Substitutions in a nanobody designed against carboxymuconolactone decarboxylase

The target is a bacterial carboxymuconolactone decarboxylase, with this sequence: MAIAGTQAARRKPMAENDELRDKALEVMVQLFGGGVKGEAMPARELAPEFFELASTFCFGGFWARPGLDLRSRSLCTVAQLAALGRSDELKIHLQGALNLGVSREELLEVLMQTSQYTGIPAAVAALNAAAEVLAPA

The starting nanobody, numbered sequentially along its chain rather than by an antibody scheme, is: QVQLVESGGGLVQPGGSLRLSCAASGFTLGEYDMYWVRQAPGKGPEWLSHMGAFFDTTKYTDSVKGRFTISRDNAKNTLYLQMNSLKPDDTAVYYCVALTPGKRRKYYWGQGTQVTVSS

The predicted pose of the binder on its target:
Amino acid sequence: MAIAGTQAARRKPMAENDELRDKALEVMVQLFGGGVKGEAMPARELAPEFFELASTFCFGGFWARPGLDLRSRSLCTVAQLAALGRSDELKIHLQGALNLGVSREELLEVLMQTSQYTGIPAAVAALNAAAEVLAPA
Amino acid sequence: QVQLVESGGGLVQPGGSLRLSCAASGFTLGEYDMYWVRQAPGKGPEWLSHMGAFFDTTKYTDSVKGRFTISRDNAKNTLYLQMNSLKPDDTAVYYCVALTPGKRRKYYWGQGTQVTVSS
């Protein structure tokens, strides 16, 4: 480890300090650290500032709140995305849940349970999307 | 252990181009805020460019905007600075800098690579 510029370390970097962004990054490392299968979204490359703002708002504003732990928030998010038919986002968050230590079996239970109020076709679509992420290694 | 190793510096004529590389080990580069910083002899450090953690957002100081481009290759865990239309005033040691995500704000610096722009 090399620490060369002590004076440079005390100057404000180009990116400003932002408490909300810091909270978001702490959440994102836990969900997406080490790479996430299904994380690629071409629209993110097209509009990176939008995705940074949206991610900061979502993860810093809500996921980081202390009233519910990350694991529970992840299960809720998976259920919501499955119910809404958001397959790309669902794949990203299925991997995020695995990164938090949620088991494949638990995620399958969440997806199947969505059928109660979203209907069987929606649950099947979610399970089909999940096959790309939850396949055995 | 976090390590950053810059390369690609050297002697170049005014108007020339260089591409600097920063190979990262011990961490996933895309999860950190990454910067290029230069320090010319007798001057304070100048923070040139930023690539946002988890995002392809980029920012540049006015002195290099339009001439320099920061980029990241996540598969190679490497940060780049493409430098075009180089001027003698660009002569400096160039550093790659990583900032830990979240509230624990620790800066890690590479060893630096010398860029010299002269006839």
């Amino acid at each position: 480890m090399a620490i060369a510029g002590t004076q440079a370390a005390r100057r404000k970097p180009m990116a400003e300090n932002d408490e909300l962004r810091d909270k978001a990054l702490e959440v994102m490392v836990q969900l997406f650290g080490g790479g996430v299968k299904g994380e690629a979204m071409p629209a993110r490359e097209l509009a990176p500032e939008f995705f940074e703002l949206a991610s900061t708002f979502c993860f810093g504003g809500f996921w980081a709140r202390p009233g519910l732990d990350l694991r529970s928030r992840s299960l809720c998010t998976v259920a919501q995305l499955a119910a809404l038919g958001r397959s790309d986002e669902l794949k990203i968050h299925l991997q995020g849940a695995l990164n938090l230590g949620v088991s494949r079996e638990e995620l399958l239970e969440v997806l199947m349970q969505t059928s109660q109020y979203t209907g069987i076709p929606a649950a099947v679509a979610a399970l089909n999307a999940a096959a790309e992420v939850l396949a055995p290694a | 252990q976090v390590q950053l190793v810059e390369s690609g510096g050297g002697l170049v004529q005014p108007g020339g181009s260089l591409r600097l590389s920063c190979a990262a080990s011990g961490f996933t580069l895309g999860e950190y805020d990454m910067y290029w910083v230069r320090q010319a002899p007798g001057k304070g450090p100048e923070w040139l460019s930023h690539m946002g953690a988890f995002f392809d957002t980029t920012k540049y100081t006015d002195s290099v905007k339009g001439r320099f481009t920061i980029s990241r290759d996540n598969a190679k865990n490497t940060l780049y600075l493409q430098m075009n239309s180089l001027k003698p005033d660009d002569t400096a040691v160039y550093y790659c800098v990583a900032l830990t995500p979240g509230k624990r704000r620790k800066y890690y610096w590479g060893q630096g690579t010398q860029v010299t722009v002269s006839s």

All structures and binding outcomes described here are computed predictions, not measurements.

In the first step, Tyr35→Ile + Asp56→Arg is expected to hurt binding. The binder's Tyr35, in CDR1, lies against target Ala15, while Asp56, in CDR2, sits near the like charge of target Glu45. Arginine might seem a remedy for that repulsion, yet the variant has no reliable docked structure, and either substitution could be responsible. Only steps that help are carried forward, so the starting design remains the running best.

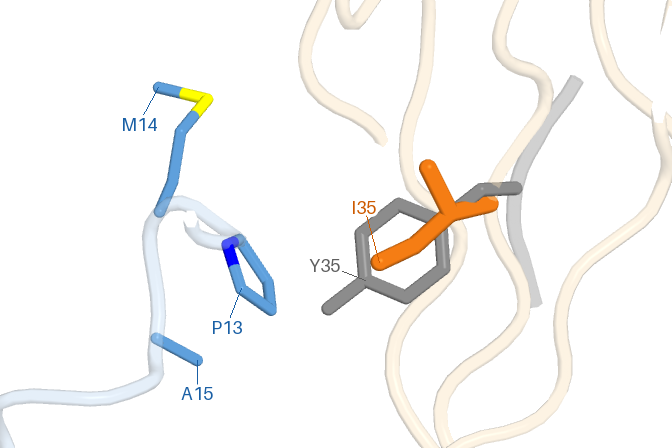
Tyr35→Ile beside target Pro13, Met14 and Ala15, with the old side chain gray, the new one orange and target residues blue, as in all the close-ups. The close-ups each come from a single predicted structure, whose polar contacts are dashed; a bond that most other predictions lack is treated as absent in the text.

His50→Gln + Phe54→Thr + Gly102→Arg is expected to hurt greatly. In CDR2, His50 touches target Met14, and Phe54 covers a hydrophobic patch of target Leu25, Met28, Val29 and Phe32. Small, polar threonine probably cannot fill that space. Arginine also adds bulk in CDR3, where Gly102 grazes target Asp22, Leu25 and Glu26. No dependable binding arrangement emerges.

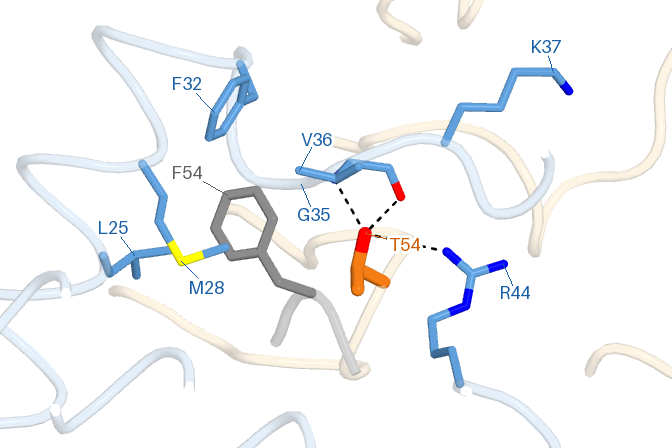
Phe54→Thr near target Leu25, Met28 and Phe32.

A large loss is also expected from Tyr35→Asp + Phe54→Pro. Aspartate puts a charge where a ring met the methyl group of target Ala15. Proline removes the aromatic cover from the hydrophobic patch and restricts the CDR2 backbone. Either could explain why the model cannot place this variant with confidence.

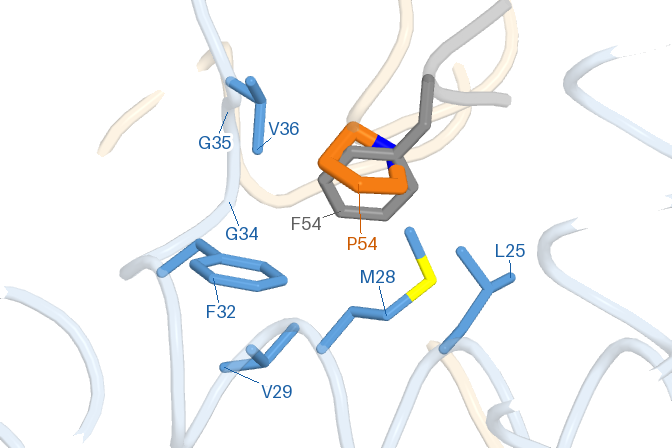
Phe54→Pro with target Leu25, Met28, Val29 and Phe32.

Phe54→Val + Lys103→Ile is expected to hurt severely, and its docking is uncertain. Valine is hydrophobic but much shorter than phenylalanine. Lys103, in CDR3, hydrogen-bonds to target Glu26 through its backbone, which isoleucine could also do, though without a positive charge near that acid. Three replacements of Phe54 have now fared badly, suggesting that the patch needs a large ring, although none is tested alone.

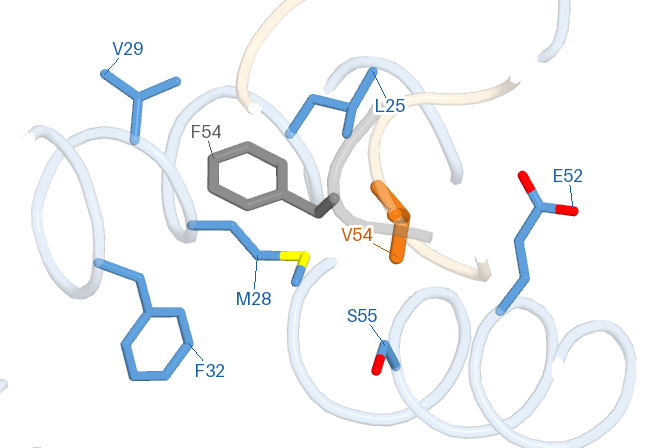
Phe54→Val, laid onto the earlier design's pose, near target Leu25, Met28, Val29 and Phe32.

The next step, Tyr107→Met + Tyr108→Phe, is expected to hurt. Both positions lie in CDR3, where Tyr107 only brushes target Ala9 and Tyr108 has no consistent partner. These sparse contacts do not explain why the predicted complex becomes unreliable.

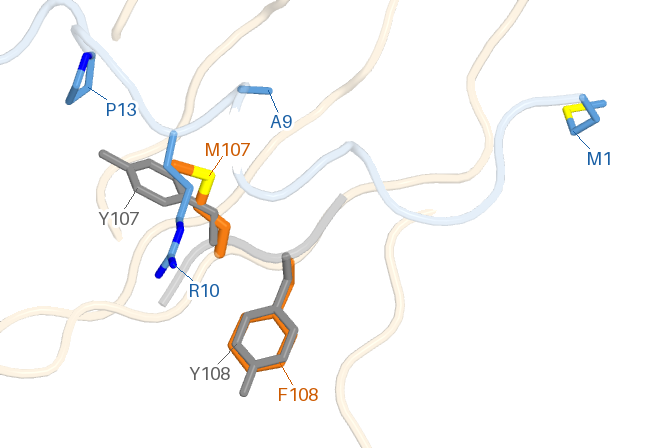
Tyr107→Met + Tyr108→Phe near target Ala9, Arg10 and Pro13.

Tyr35→Phe + Thr57→Ser + Arg105→Thr is expected to hurt as well. Position 35 loses only a hydroxyl. Thr57, in CDR2, rests on target Pro48, Glu49 and Glu52 and hydrogen-bonds to the last; serine keeps the hydroxyl but has less surface for packing. Arg105, in CDR3, hydrogen-bonds to target Asn17 and forms a salt bridge with Asp22. Threonine cannot supply that charge, a plausible cost, though there is no trustworthy structure to confirm it.

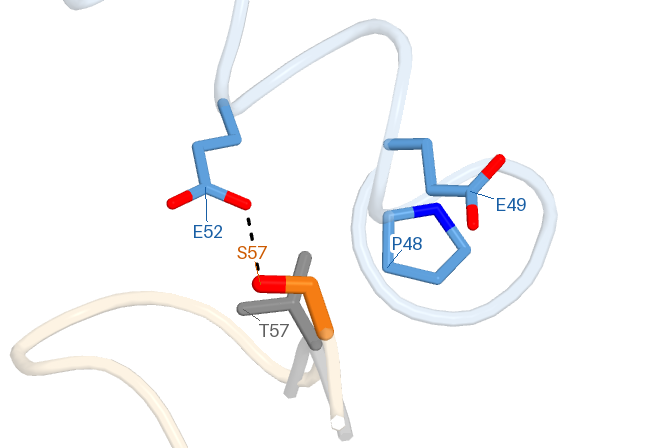
Thr57→Ser beside target Pro48, Glu49 and Glu52.

With Asp33→Phe + Pro101→Val, binding is expected to suffer badly. Asp33, in CDR1, forms a salt bridge with target Arg21 that phenylalanine cannot make. Pro101, in CDR3, sits against target Leu25 and Val29. Valine is similarly nonpolar but lacks the ring that may hold this loop in shape. The variant finds no convincing position on the target.

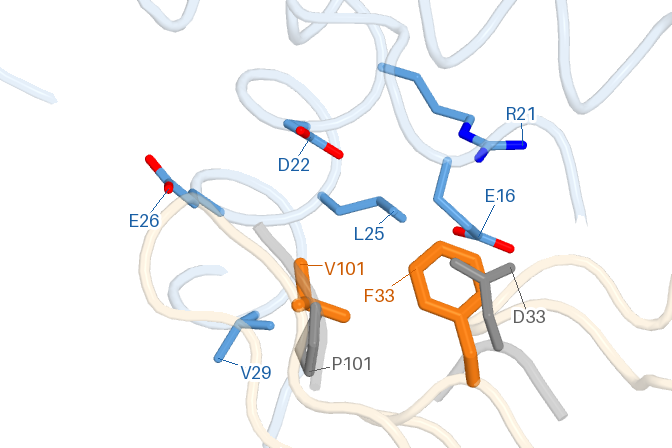
Pro101→Val + Asp33→Phe near target Arg21, Leu25 and Val29.

Tyr35→Val + Pro101→Leu is expected to hurt, again leaving the docking unresolved. Valine offers target Ala15 less surface than tyrosine, while leucine brings a longer, more flexible side chain toward target Leu25 and Val29. Hydrophobic character alone appears insufficient at one or both sites.

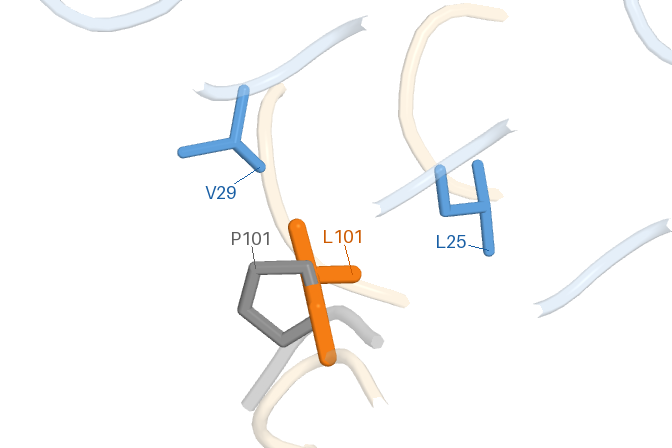
Pro101→Leu beside target Leu25 and Val29.

Glu31→Asn + Asp33→Leu + His50→Trp is expected to do considerable harm. Glu31, in CDR1, lies along target Gly33 and hydrogen-bonds to the backbone of Gly34, which shorter asparagine may not reach. Leucine removes the charge facing target Arg21, and tryptophan may crowd target Met14. No credible complex is predicted, and the three effects cannot be separated.

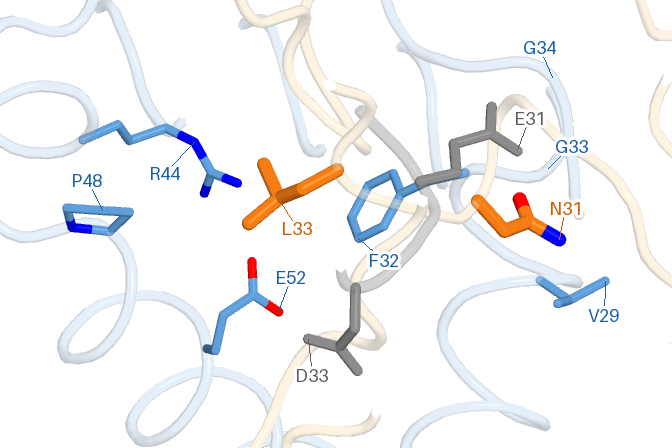
Glu31→Asn + Asp33→Leu with target residues including Val29, Phe32, Gly33 and Gly34.

For Gly52→Met + Tyr108→Val, the expectation is that binding is badly hurt. The binder's Gly52, in CDR2, makes only glancing contact with target Arg21 and Glu52, and Tyr108 has no lasting contact. The variant cannot be docked reliably. Methionine may not fit where glycine did, or valine may support CDR3 less well, but the contacts do not settle the matter.

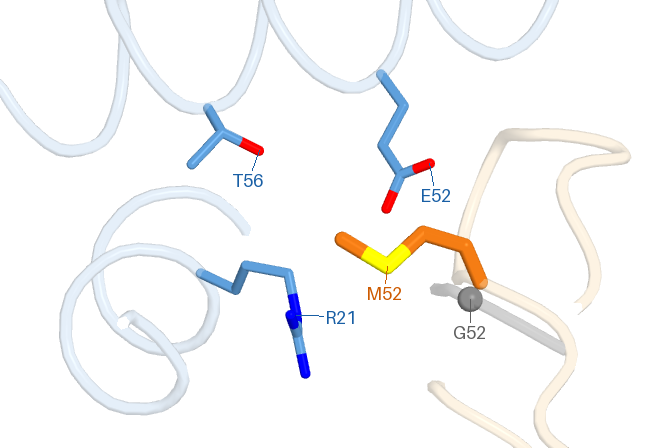
Gly52→Met near target Arg21, Glu52 and Thr56.

Phe55→Leu + Gly102→Ser + Arg105→Ser is expected to hurt substantially. The binder's Phe55, in CDR2, nestles among target Met28, Phe51, Glu52 and Ser55, where leucine would offer a smaller, nonaromatic surface. Serine at 102 may restrict a turn that glycine allows, and serine at 105 gives up the charge paired with target Asp22. The binding geometry is left in doubt.

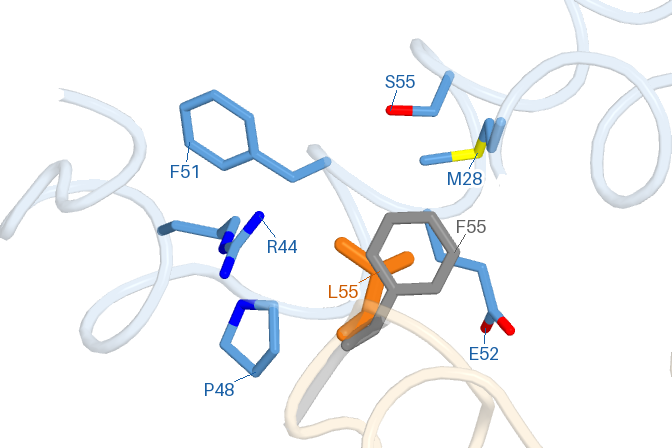
Phe55→Leu, laid onto the earlier design's pose, among target Met28, Phe51, Glu52 and Ser55.

Asp33→Glu + Tyr107→Asp is expected to help, and it becomes the running best. Unlike phenylalanine or leucine, glutamate at 33 keeps the salt bridge with target Arg21, using a side chain one carbon longer. Asp107 makes no steady contact in place of the tyrosine's light touch on target Ala9. Elsewhere, binder Asp56 gains a salt bridge with target Arg44, although framework Arg72 now approaches that same positive charge and binder Ala53 leaves target Leu25. The benefit may come from a small shift in the fit, and neither substitution can be credited alone.

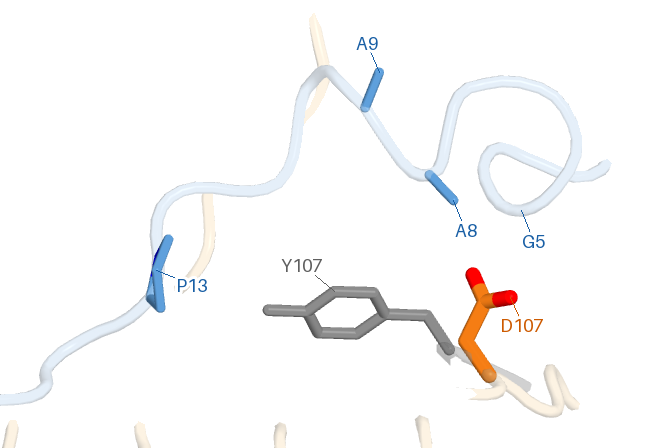
Tyr107→Asp near target Ala8, Ala9 and Pro13.

Made on this new background, Glu31→Ser + Gly102→Asp is expected to hurt sharply and is set aside. Serine may be too short to reach the backbone of target Gly34, and aspartate brings negative charge close to target Asp22 and Glu26. No firm structure results. Variants with a positive, a neutral and a negative replacement for Gly102 have all suffered heavily, which hints at a need for glycine itself, although other substitutions accompany each.

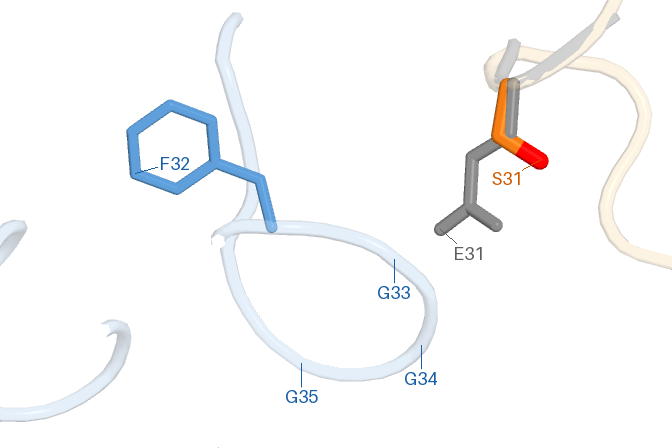
Glu31→Ser, laid onto the earlier design's pose, beside target Phe32, Gly33, Gly34 and Gly35.

Thr28→Tyr + Leu99→Glu is expected to help, and both substitutions join the running best. In CDR1, Thr28 has no stable contact, whereas tyrosine lies against target Gly34 and Gly35, whose exposed backbone suits a flat ring. In CDR3, Leu99 only skims target Arg11, whereas glutamate packs against target Lys12 and forms a salt bridge with it. The previously unpaired Asp107 now bridges to that lysine too. Binder Lys59 also pairs with target Glu16, and His50 regains contact with target Met14. Together these changes suggest a better hold on the target's N-terminal loop.

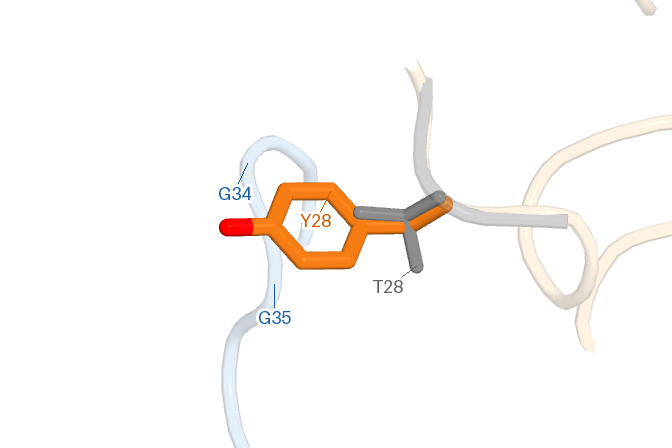
Thr28→Tyr beside target Gly34 and Gly35.

Lys59→Arg + Lys103→Arg + Arg105→Lys is expected to help and is carried forward. All three keep their positive charge. Arg103 retains the backbone hydrogen bond to target Glu26, adds a salt bridge to it, and lies along target Asp22, Lys23 and Glu26, at the price of approaching the like charge of Lys23. Lys105 preserves the salt bridge with target Asp22 that threonine and serine could not offer. Arg59, in CDR2, still touches target Met14 but loses the bridge to Glu16, while binder Pro101 recovers contact with target Val29. The new contacts of Arg103 are a plausible source of the gain, though it is not tested alone.

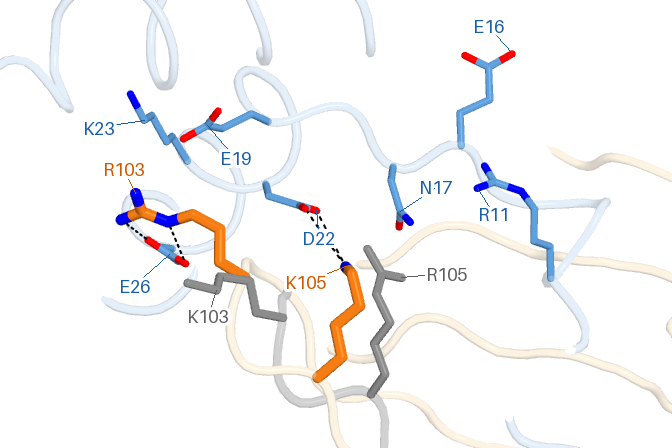
Lys103→Arg + Arg105→Lys near target Asp22, Lys23 and Glu26.

The best design overall combines Thr28→Tyr + Asp33→Glu + Lys59→Arg + Leu99→Glu + Lys103→Arg + Arg105→Lys + Tyr107→Asp. Its interface is predicted with confidence, and it is expected to bind far better than the starting design. Its sequence is: QVQLVESGGGLVQPGGSLRLSCAASGFYLGEYEMYWVRQAPGKGPEWLSHMGAFFDTTRYTDSVKGRFTISRDNAKNTLYLQMNSLKPDDTAVYYCVAETPGRRKKDYWGQGTQVTVSS

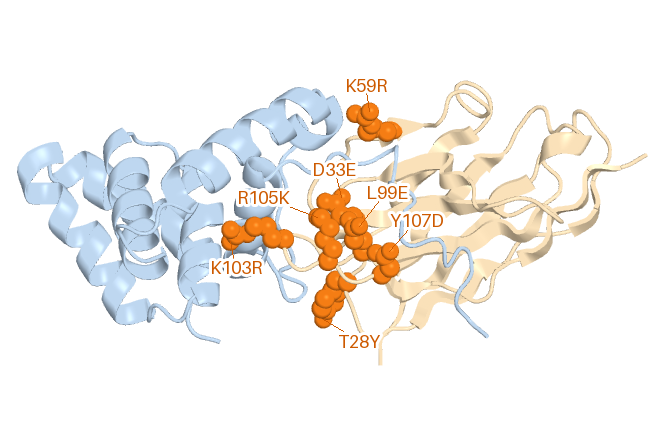
The whole final complex, with the target pale blue, the binder pale orange and side chains that differ from the start as orange spheres.

Against this target, the predictions favor a hydrophobic center surrounded by matched charges. Binder Phe54 and Phe55 supply large rings for the surface formed by target Leu25, Met28, Val29, Phe32 and Phe51, with Pro101 alongside. Around them, the binder does best with acids at 33 for target Arg21, at 56 for Arg44, and at 99 and 107 for Lys12, and with bases at 103 for target Glu26 and at 105 for Asp22. At the edges, binder Tyr28 and Glu31 meet the target's Gly33 to Gly35 loop, Thr57 hydrogen-bonds to target Glu52, and Tyr35, Trp47, His50 and Arg59 rest on target Lys12 to Ala15.

The predictions disfavor shrinking the central rings, removing the charges at binder positions 33, 103 and 105, shortening Glu31, or replacing Tyr35, Pro101, Gly52 or Gly102, though every such warning rests on combined substitutions. What they reward is keeping the center and its paired charges while adding contacts from positions that make few.